# Antibody Fv substitutions against the PTS HPr component phosphorylation site from Eubacteriales

Target (its residues carry no prefix): MLKKTYLINLSNINDLQNFVNDLNNMVVSDVDAMVGRYTIDAKSVLGMMSICNKNITVGIHSCSSYDFQCFKNICEKYEVTE

Starting Fv (heavy chain H:, light chain L:, each numbered sequentially): VH: EVQLVESGGGLVKPGGSLKLSCTASGFTFDDYWMSWVRQTPEKRLEWVAFIDAEGDEKYYPDTVKGRFTISRDNAENTLYLQMSSLKSEDTAIYYCARALQFKITYWGLGTTLTVSS VL: DIQMTQSPSSLSASLGGRVTITCKASQDIEDDLAWYQHKPGKGPRLLIHYADSRRPGIPSRFSGSGSGRDYSFSISNLEPEDVATYYCLQYDDGVSFGAGTKLELK

Structure prediction before any mutation:
Amino acid sequence: MLKKTYLINLSNINDLQNFVNDLNNMVVSDVDAMVGRYTIDAKSVLGMMSICNKNITVGIHSCSSYDFQCFKNICEKYEVTE
Amino acid sequence: EVQLVESGGGLVKPGGSLKLSCTASGFTFDDYWMSWVRQTPEKRLEWVAFIDAEGDEKYYPDTVKGRFTISRDNAENTLYLQMSSLKSEDTAIYYCARALQFKITYWGLGTTLTVSS
Amino acid sequence: DIQMTQSPSSLSASLGGRVTITCKASQDIEDDLAWYQHKPGKGPRLLIHYADSRRPGIPSRFSGSGSGRDYSFSISNLEPEDVATYYCLQYDDGVSFGAGTKLELK
Repeated sequence: MLKKTYLINLSNINDLQNFVNDLNNMVVSDVDAMVGRYTIDAKSVLGMMSICNKNITVGIHSCSSYDFQCFKNICEKYEVTE
Repeated sequence: EVQLVESGGGLVKPGGSLKLSCTASGFTFDDYWMSWVRQTPEKRLEWVAFIDAEGDEKYYPDTVKGRFTISRDNAENTLYLQMSSLKSEDTAIYYCARALQFKITYWGLGTTLTVSS
Repeated sequence: DIQMTQSPSSLSASLGGRVTITCKASQDIEDDLAWYQHKPGKGPRLLIHYADSRRPGIPSRFSGSGSGRDYSFSISNLEPEDVATYYCLQYDDGVSFGAGTKLELK
């Protein structure tokens, strides 16, 4: 089964903080953020601050359907438009 | 602006081979999955191949598996479709497509392949 | 594989009117549904994704709705440039297209 991922952009520090906070509050499973070949913990504000205003791919580890739906809803808010 | 320009279509006899190309511009090519989708003479749309952003994972329906190979050159912003063992049912307009995983976001103008005796 | 049943196969409607096209999925696709407009000589254009979200620059007379397995696409206040074939696509598990709906004006 293919792991579903989302290409997102966190264009400012507020979007980054909101994204990380939503993941920590609503998603139990671990979430990876990937830029090129680098992988960081998407639930870590410190790790994520280095990638602000870049396109990043995020993916969730093995999870329940409910957990995935929460992750999906959060990611859709920041999905790249162009 | 996002642009996808296909080339390489033409007339080929059954059993023949052909390679399609697609040049991309106006977006960061190596952030996106890419796809080839064809429109049959009956106006049905069929996916032909998907390739992930890095070119590591490739996906094909059974109808073309083993005959078609999708590839990409991220340094040249170019997508390819190598087709072999062509059949008359492969006759179609072939579109280059940009995708967010399987969600197709932009399509090219298409290039026509005709497979006929 | 997820099957998409799109209906009707063709429509004829008057300028200024309203049409509705449906797509039914063989399973719940969690709103991962897109609608495309296809005019001859051009590539398809993405109008709506996530079932009901219009892409930037798409007029509000195009709308989508639905959930689960049942999805609808409507065009209100029909204009001559709306003559096209319309397709749905599910992208929840792999990818599957509807068979298309050809729209003509009377």

All structures and binding outcomes described here were predicted by computation, and none was measured.

## CDR contacts around Lys4, Gly36 and Phe68

Candidate 1 combined H:D30S, L:E30Y and L:D92Y, and ranked better than the starting design. L:Tyr92 gave up the aspartate's salt bridge to Lys4 but lay against Met1 and Phe68, while L:Tyr30 reached Gln69. Both positions kept their backbone hydrogen bonds, to Lys4 and Lys72 respectively, and H:Ser30 made no lasting contact. Aromatic coverage plausibly outweighed the lost charge pair, although no substitution was tested alone. This design became the reference, the running best on which later candidates were built.

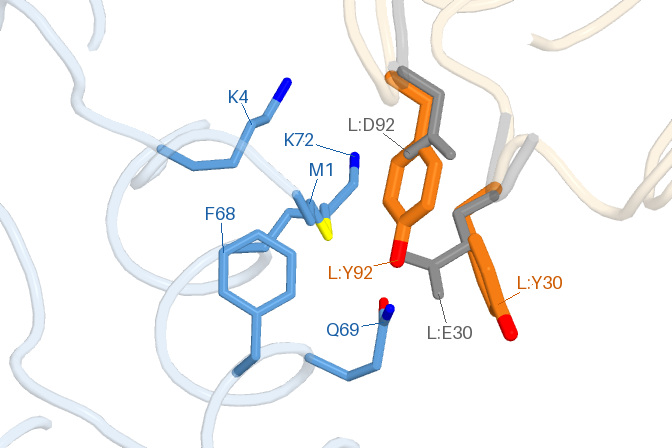
L:D92Y and L:E30Y beside Met1, Lys4, Phe68, Gln69 and Lys72, with old side chains gray, new ones orange and target residues blue. These views use one predicted model apiece and draw its polar contacts as dashes; some don't hold up in repeat predictions, and the text doesn't count them.

H:E54R with H:K103D, in candidate 2, produced a large predicted loss, and the complex could not be modelled reliably. H:Glu54 had only grazed Gly36, whereas H:Lys103 had formed a salt bridge with Glu79. Both charge reversals may have introduced repulsion, with aspartate facing Glu79 and arginine near Arg37.

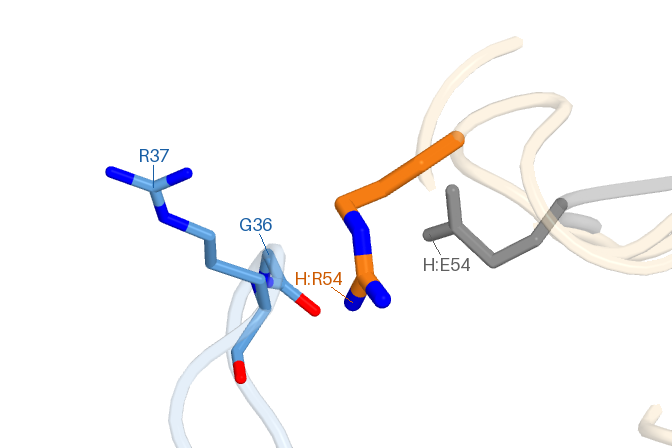
H:E54R near Gly36 and Arg37.

Candidate 3 carried H:Y32K and L:Y92D and ranked far worse, with no dependable binding geometry. H:Tyr32 had rested on Leu7 and Val80, and L:Tyr92 on Met1 and Phe68. Placing charges against both nonpolar patches was a likely cause.

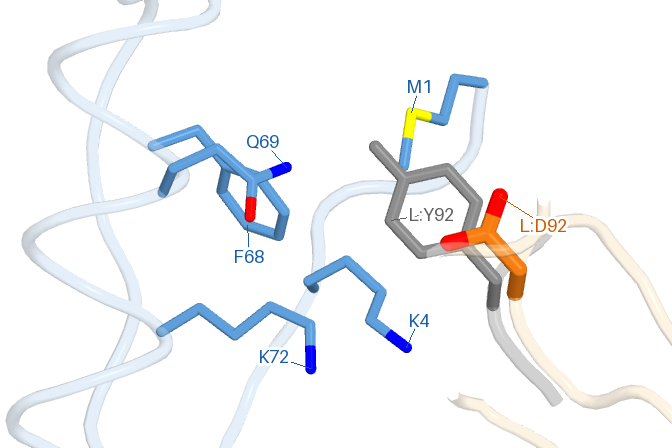
L:Y92D overlaid on the reference pose, with Met1, Lys4, Phe68, Gln69 and Lys72.

## The Leu7, Glu79 and Val80 surface and its neighbors

With H:Y32L, L:Y50S and L:P56V, the modelled interaction of candidate 4 became much weaker. H:Leu32 only brushed Leu7 and no longer reached Val80. L:Ser50 kept neither the tyrosine's packing against Glu76 and Glu79 nor its hydrogen bond to Glu79, and L:Val56, like the proline, stayed clear of the target. The Fv shifted, and H:Leu100 left Leu7 and Glu79 for Thr81. The smaller side chains apparently could not hold the original arrangement.

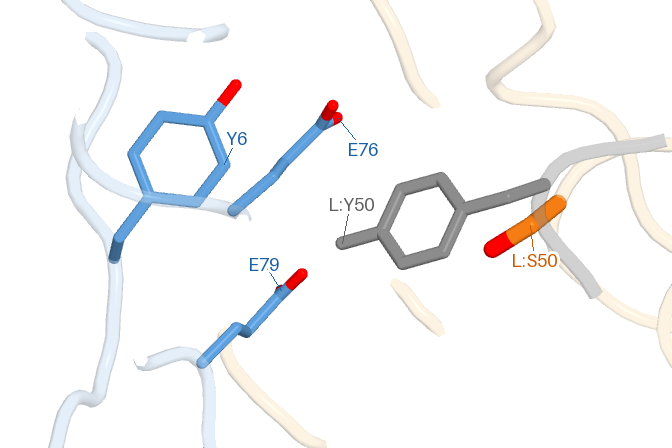
L:Y50S near Tyr6, Glu76 and Glu79.

Candidate 5 (H:D31G, H:L100F and H:Q101Y) underperformed severely in silico and had no well-defined position on the target. In the reference, H:Asp31 hydrogen-bonded to Asn55, H:Leu100 nestled among Leu7, Glu79 and Val80, and H:Gln101 lay along Lys3 to Thr5. Adjacent new rings may have overcrowded CDR-H3, while glycine removed a polar side chain.

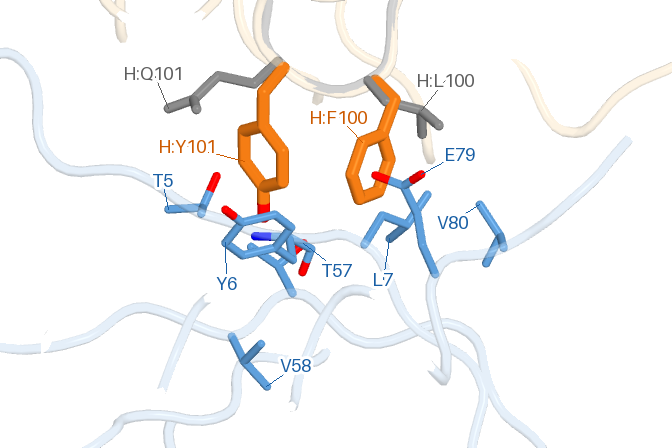
H:Q101Y and H:L100F overlaid on the reference pose, with target residues including Thr5, Leu7, Glu79 and Val80.

L:Y50L alone, in candidate 6, was expected to hurt greatly and left the placement of the Fv uncertain. Leucine offered neither a flat ring to lie against Glu76 and Glu79 nor a hydroxyl to bond with Glu79. Together with the earlier serine, this suggested that the acidic patch called for both reach and a hydrogen-bond donor.

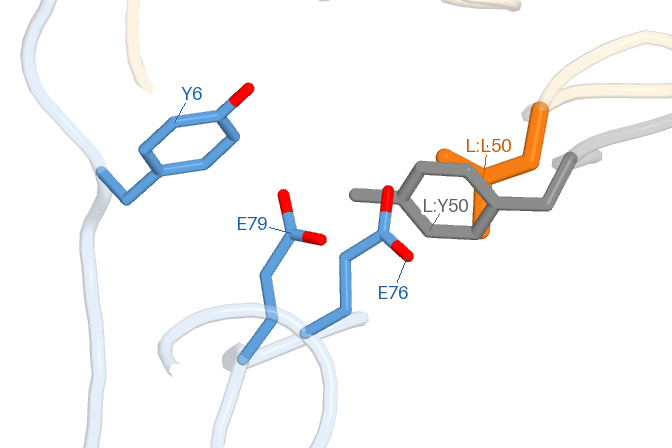
L:Y50L near Tyr6, Glu76 and Glu79.

Candidate 7 paired H:Y32H with H:F102L and ranked far below the reference, without a credible modelled complex. Histidine was smaller and more polar than the tyrosine covering Leu7 and Val80, and leucine lacked the broad face that H:Phe102 presented to Leu2. Either could have loosened the nonpolar packing.

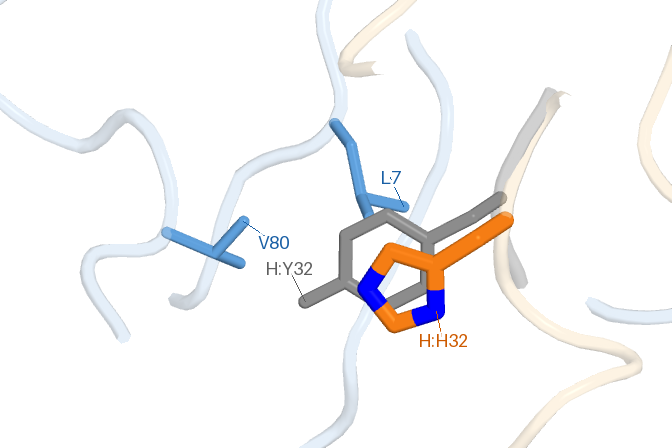
H:Y32H overlaid on the reference pose, with Leu7 and Val80.

A predicted loss followed H:L100N, H:Y106T and L:Y30A in candidate 8. H:Asn100 exchanged the leucine's packing against Leu7, Glu79 and Val80 for a hydrogen bond to the Val80 backbone. H:Thr106 preserved a hydrogen bond to Glu82, and L:Ala30 kept the backbone bond to Lys72 but lost Gln69. H:Tyr32 also parted from Val80, and H:Tyr59 from Leu2. New contacts elsewhere seemingly did not make up for the lost packing.

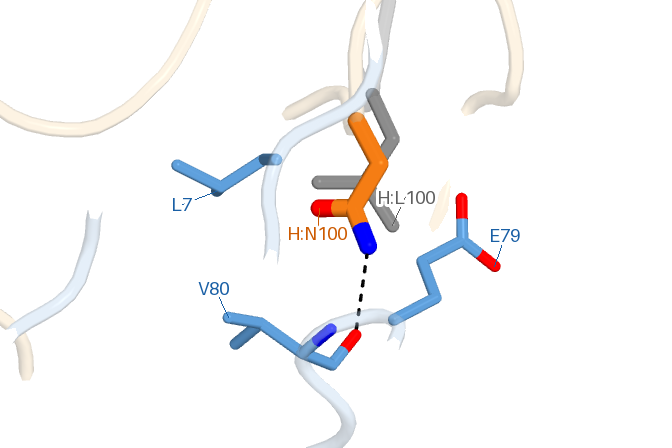
H:L100N beside Leu7, Glu79 and Val80.

Candidate 9 introduced H:Q101S, H:K103P and L:D52S and ranked much worse, yielding no trustworthy arrangement. Serine shortened the side chain that had bonded to Lys3 and Thr5. Proline removed the salt bridge to Glu79 and may have distorted CDR-H3, while L:Asp52 had had no stable target contact. This candidate alone could not separate their effects.

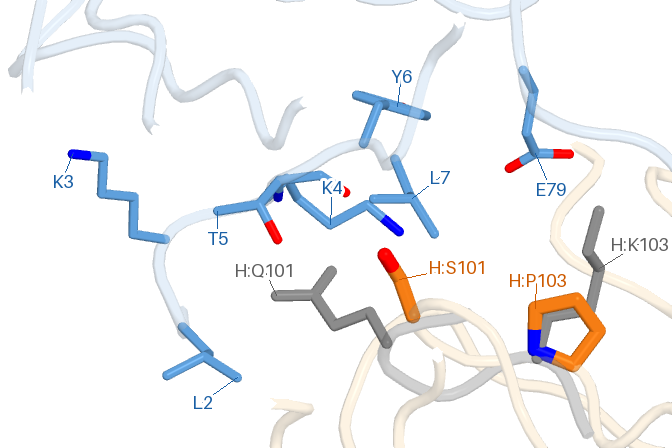
H:Q101S and H:K103P overlaid on the reference pose, with Leu2 through Leu7 and Glu79.

For candidate 10, H:F102I, L:Y30D and L:Y91F gave a large predicted loss and an unresolved binding mode. Rings that had met Leu2 and Gln69 were replaced by a branched aliphatic side chain and a short acid, both probably poorer at covering those residues. L:Tyr91 had bonded to Lys4 through its backbone, so the contacts suggested no particular cost for losing its hydroxyl.

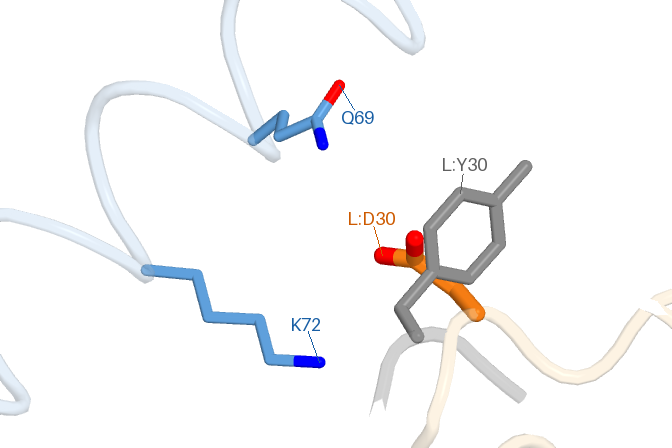
L:Y30D beside Gln69 and Lys72.

## The target's N-terminal segment and the Gly36 loop

Candidate 11 carried only H:Q101S and outperformed the reference in silico. Glutamine had hydrogen-bonded to the Lys3 backbone and to Thr5 and had lain against Lys4, whereas serine made only glancing contact with Lys4 and Thr5. Its neighbors, however, gained: H:Trp33 bonded to Thr5, H:Phe102 met Lys4, and H:Asp31 met Leu7. A small residue probably let these loops settle closer, which also fitted the result with tyrosine in candidate 5. The loss in candidate 9 therefore more likely involved its other substitutions. Candidate 11 became the reference.

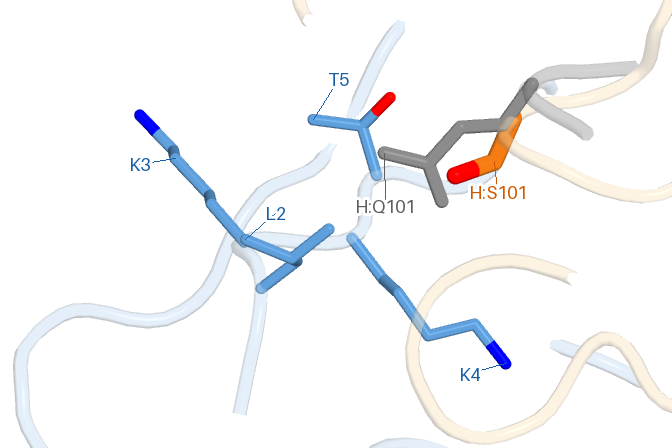
H:Q101S beside Leu2, Lys3, Lys4 and Thr5.

The modelled interaction became stronger with H:E54Q and L:V95S in candidate 12. H:Gln54 settled against Gly36, where glutamate had only skimmed Gly36 and Arg37. Elsewhere, H:Trp33 gained packing against Lys4, and H:Tyr59 bonded to the Lys3 backbone. A neutral amide may have been easier to bury than a carboxylate, but an indirect contribution from L:Ser95, which did not engage the target, could not be excluded. Both substitutions were carried into the new reference.

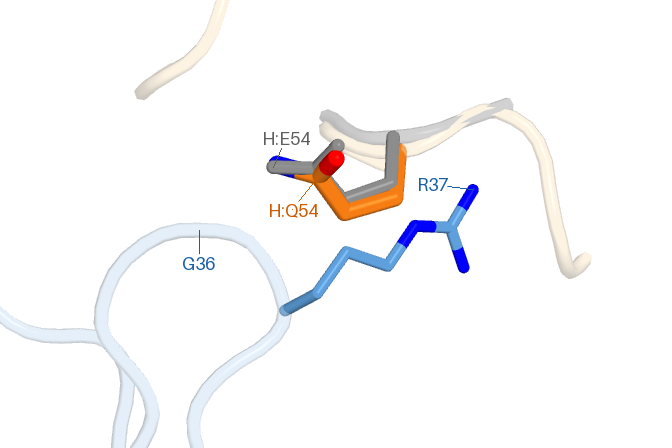
H:E54Q beside Gly36 and Arg37.

Candidate 13 restored the starting acids through H:Q54E, L:Y30E and L:Y92D, and ranked far worse. L:Asp92 regained the Lys4 salt bridge but surrendered the tyrosine's contacts, which by then included Met1, Phe68, Lys72 and a hydrogen bond to Gln69. L:Glu30 lost Gln69, H:Glu54 drew back from Gly36, and H:Trp33 lost Lys4 and Thr5. The neutral residues were thus supported as a group, even though the target offered basic side chains nearby.

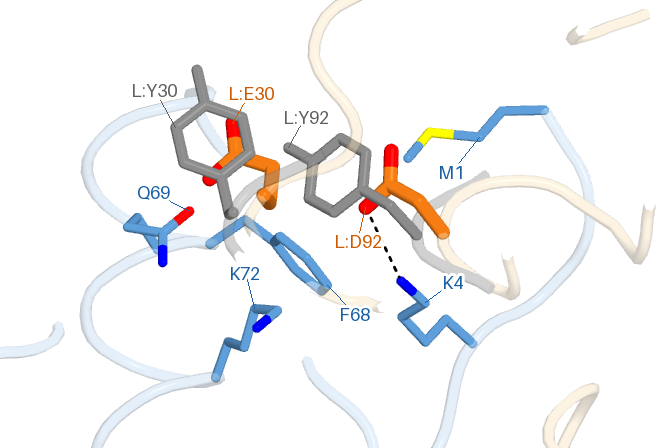
L:Y92D and L:Y30E with Met1, Lys4, Phe68, Gln69 and Lys72.

## The CDR-H1, CDR-H3 and CDR-L2 surfaces

H:D31T and H:Y32W, combined in candidate 14, were expected to hurt substantially, and no reliable complex emerged. Threonine may not have reproduced the aspartate's contact with Leu7 and hydrogen bond to Asn55, and tryptophan may have been too bulky against Leu7 and Val80. Like the earlier replacements of H:Tyr32, this one was not tested alone.

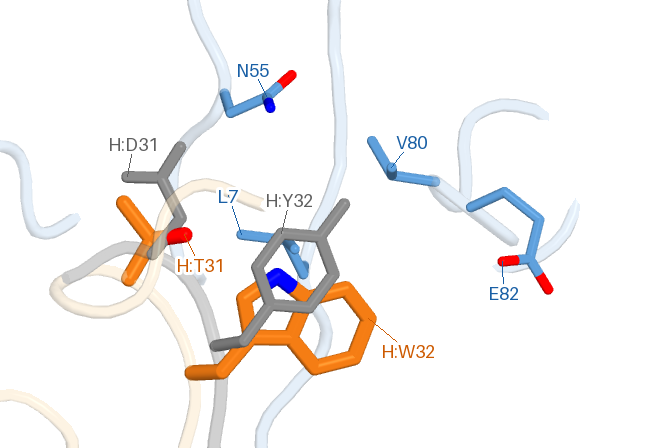
H:Y32W and H:D31T near Leu7, Asn55, Val80 and Glu82.

On its own, H:K103F caused a large predicted loss in candidate 15 and left the docking uncertain. Phenylalanine could not replace the lysine's salt bridge to Glu79. The candidates with aspartate or proline here had also ranked far worse, consistent with a need for positive charge opposite that glutamate.

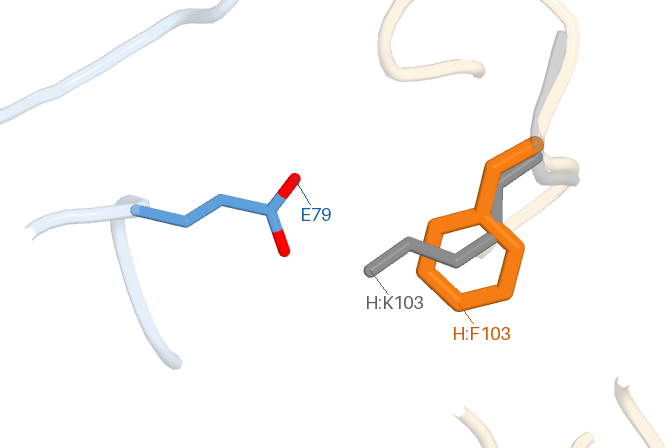
H:K103F overlaid on the reference pose, with Glu79.

Candidate 16, bearing H:F102M, underperformed in silico. Methionine still reached Leu2 but no longer Lys4, while H:Trp33 lost Lys4 and H:Tyr59 lost its bond to the Lys3 backbone. The rigid ring appeared to support packing along this segment better than an aliphatic chain, in keeping with the leucine and isoleucine candidates.

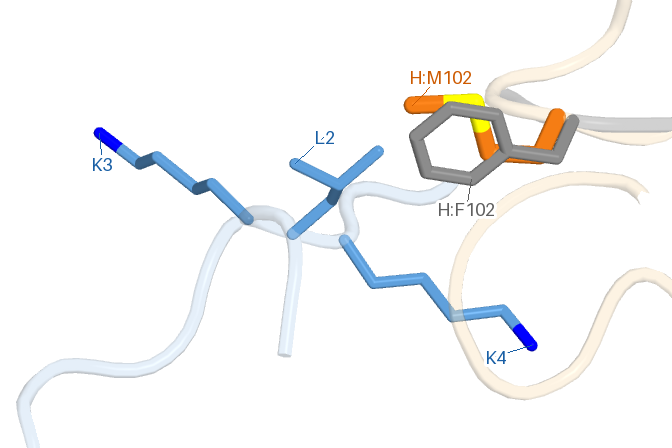
H:F102M beside Leu2, Lys3 and Lys4.

The modelled interaction weakened sharply in candidate 17, which combined H:S101K, L:H49S and L:Y50T and could not be placed with confidence. Lysine returned bulk to H:101 and put a positive charge near Lys4. Threonine removed the ring that had met Glu76 and Glu79, and the framework residue L:His49 had been only marginally in contact with Glu79. The L:50 and H:101 changes seemed the likelier causes.

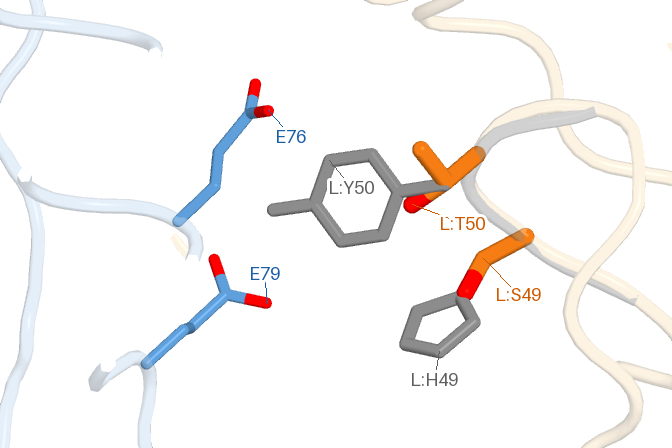
L:Y50T and L:H49S overlaid on the reference pose, with Glu76 and Glu79.

L:P56K left the ranking of candidate 18 essentially unchanged. Proline had just reached Glu82, and lysine formed no persistent contact despite its complementary charge. L:Arg55 gained a salt bridge to Glu82 while H:Tyr32 lost Val80, changes that may have offset each other. The substitution was not retained.

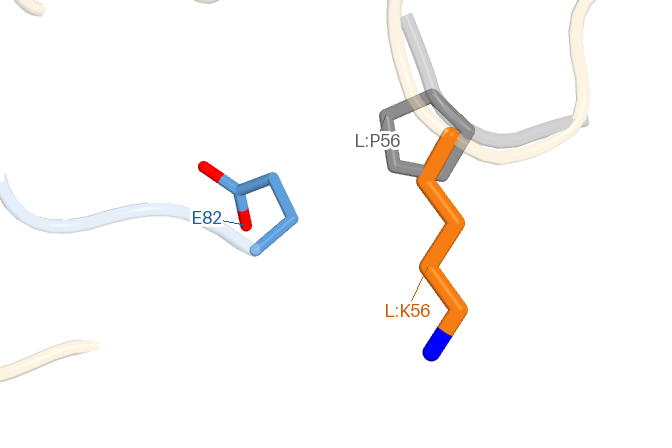
L:P56K near Glu82.

## The complete interface

Candidate 12 was the best design overall. It carried H:D30S, H:E54Q, H:Q101S, L:E30Y, L:D92Y and L:V95S, ranked far better than the starting Fv, and had a confidently predicted interface.

Its sequence was: VH: EVQLVESGGGLVKPGGSLKLSCTASGFTFSDYWMSWVRQTPEKRLEWVAFIDAQGDEKYYPDTVKGRFTISRDNAENTLYLQMSSLKSEDTAIYYCARALSFKITYWGLGTTLTVSS VL: DIQMTQSPSSLSASLGGRVTITCKASQDIYDDLAWYQHKPGKGPRLLIHYADSRRPGIPSRFSGSGSGRDYSFSISNLEPEDVATYYCLQYYDGSSFGAGTKLELK

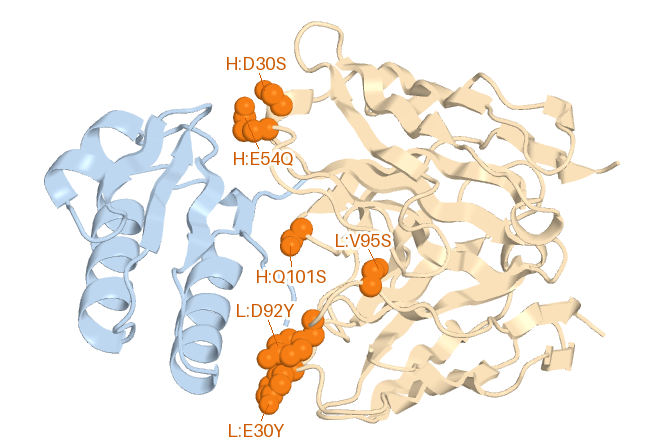
The whole final complex, with the target pale blue, the Fv pale orange and side chains differing from the start shown as orange spheres.

Single substitutions gave the clearest guidance. The predictions favored a positive side chain at H:103 and a hydroxyl-bearing ring at L:50, both directed at Glu79. Along the target's N-terminal segment, they favored an aromatic ring at H:102 against Leu2 and Lys4, and a small residue at H:101, which apparently left room for H:Trp33.

On the less direct evidence of combined substitutions, they favored H:Tyr32 and H:Leu100 over Leu7 and Val80, H:Asp31 beside Asn55, and neutral glutamine at H:54 against Gly36. Tyrosines were preferred at L:30 and L:92 to cover Met1, Phe68, Gln69 and Lys72. Salt bridges from L:Asp32 to Lys4 and Lys72 and from H:Asp56 to Arg37 also featured in the model, but those positions were never varied.

The predictions disfavored bulk at H:101, loss of the positive charge at H:103, smaller replacements for the interface rings, and acids at L:30 and L:92, where a salt bridge to Lys4 appeared to be worth less than broad aromatic packing.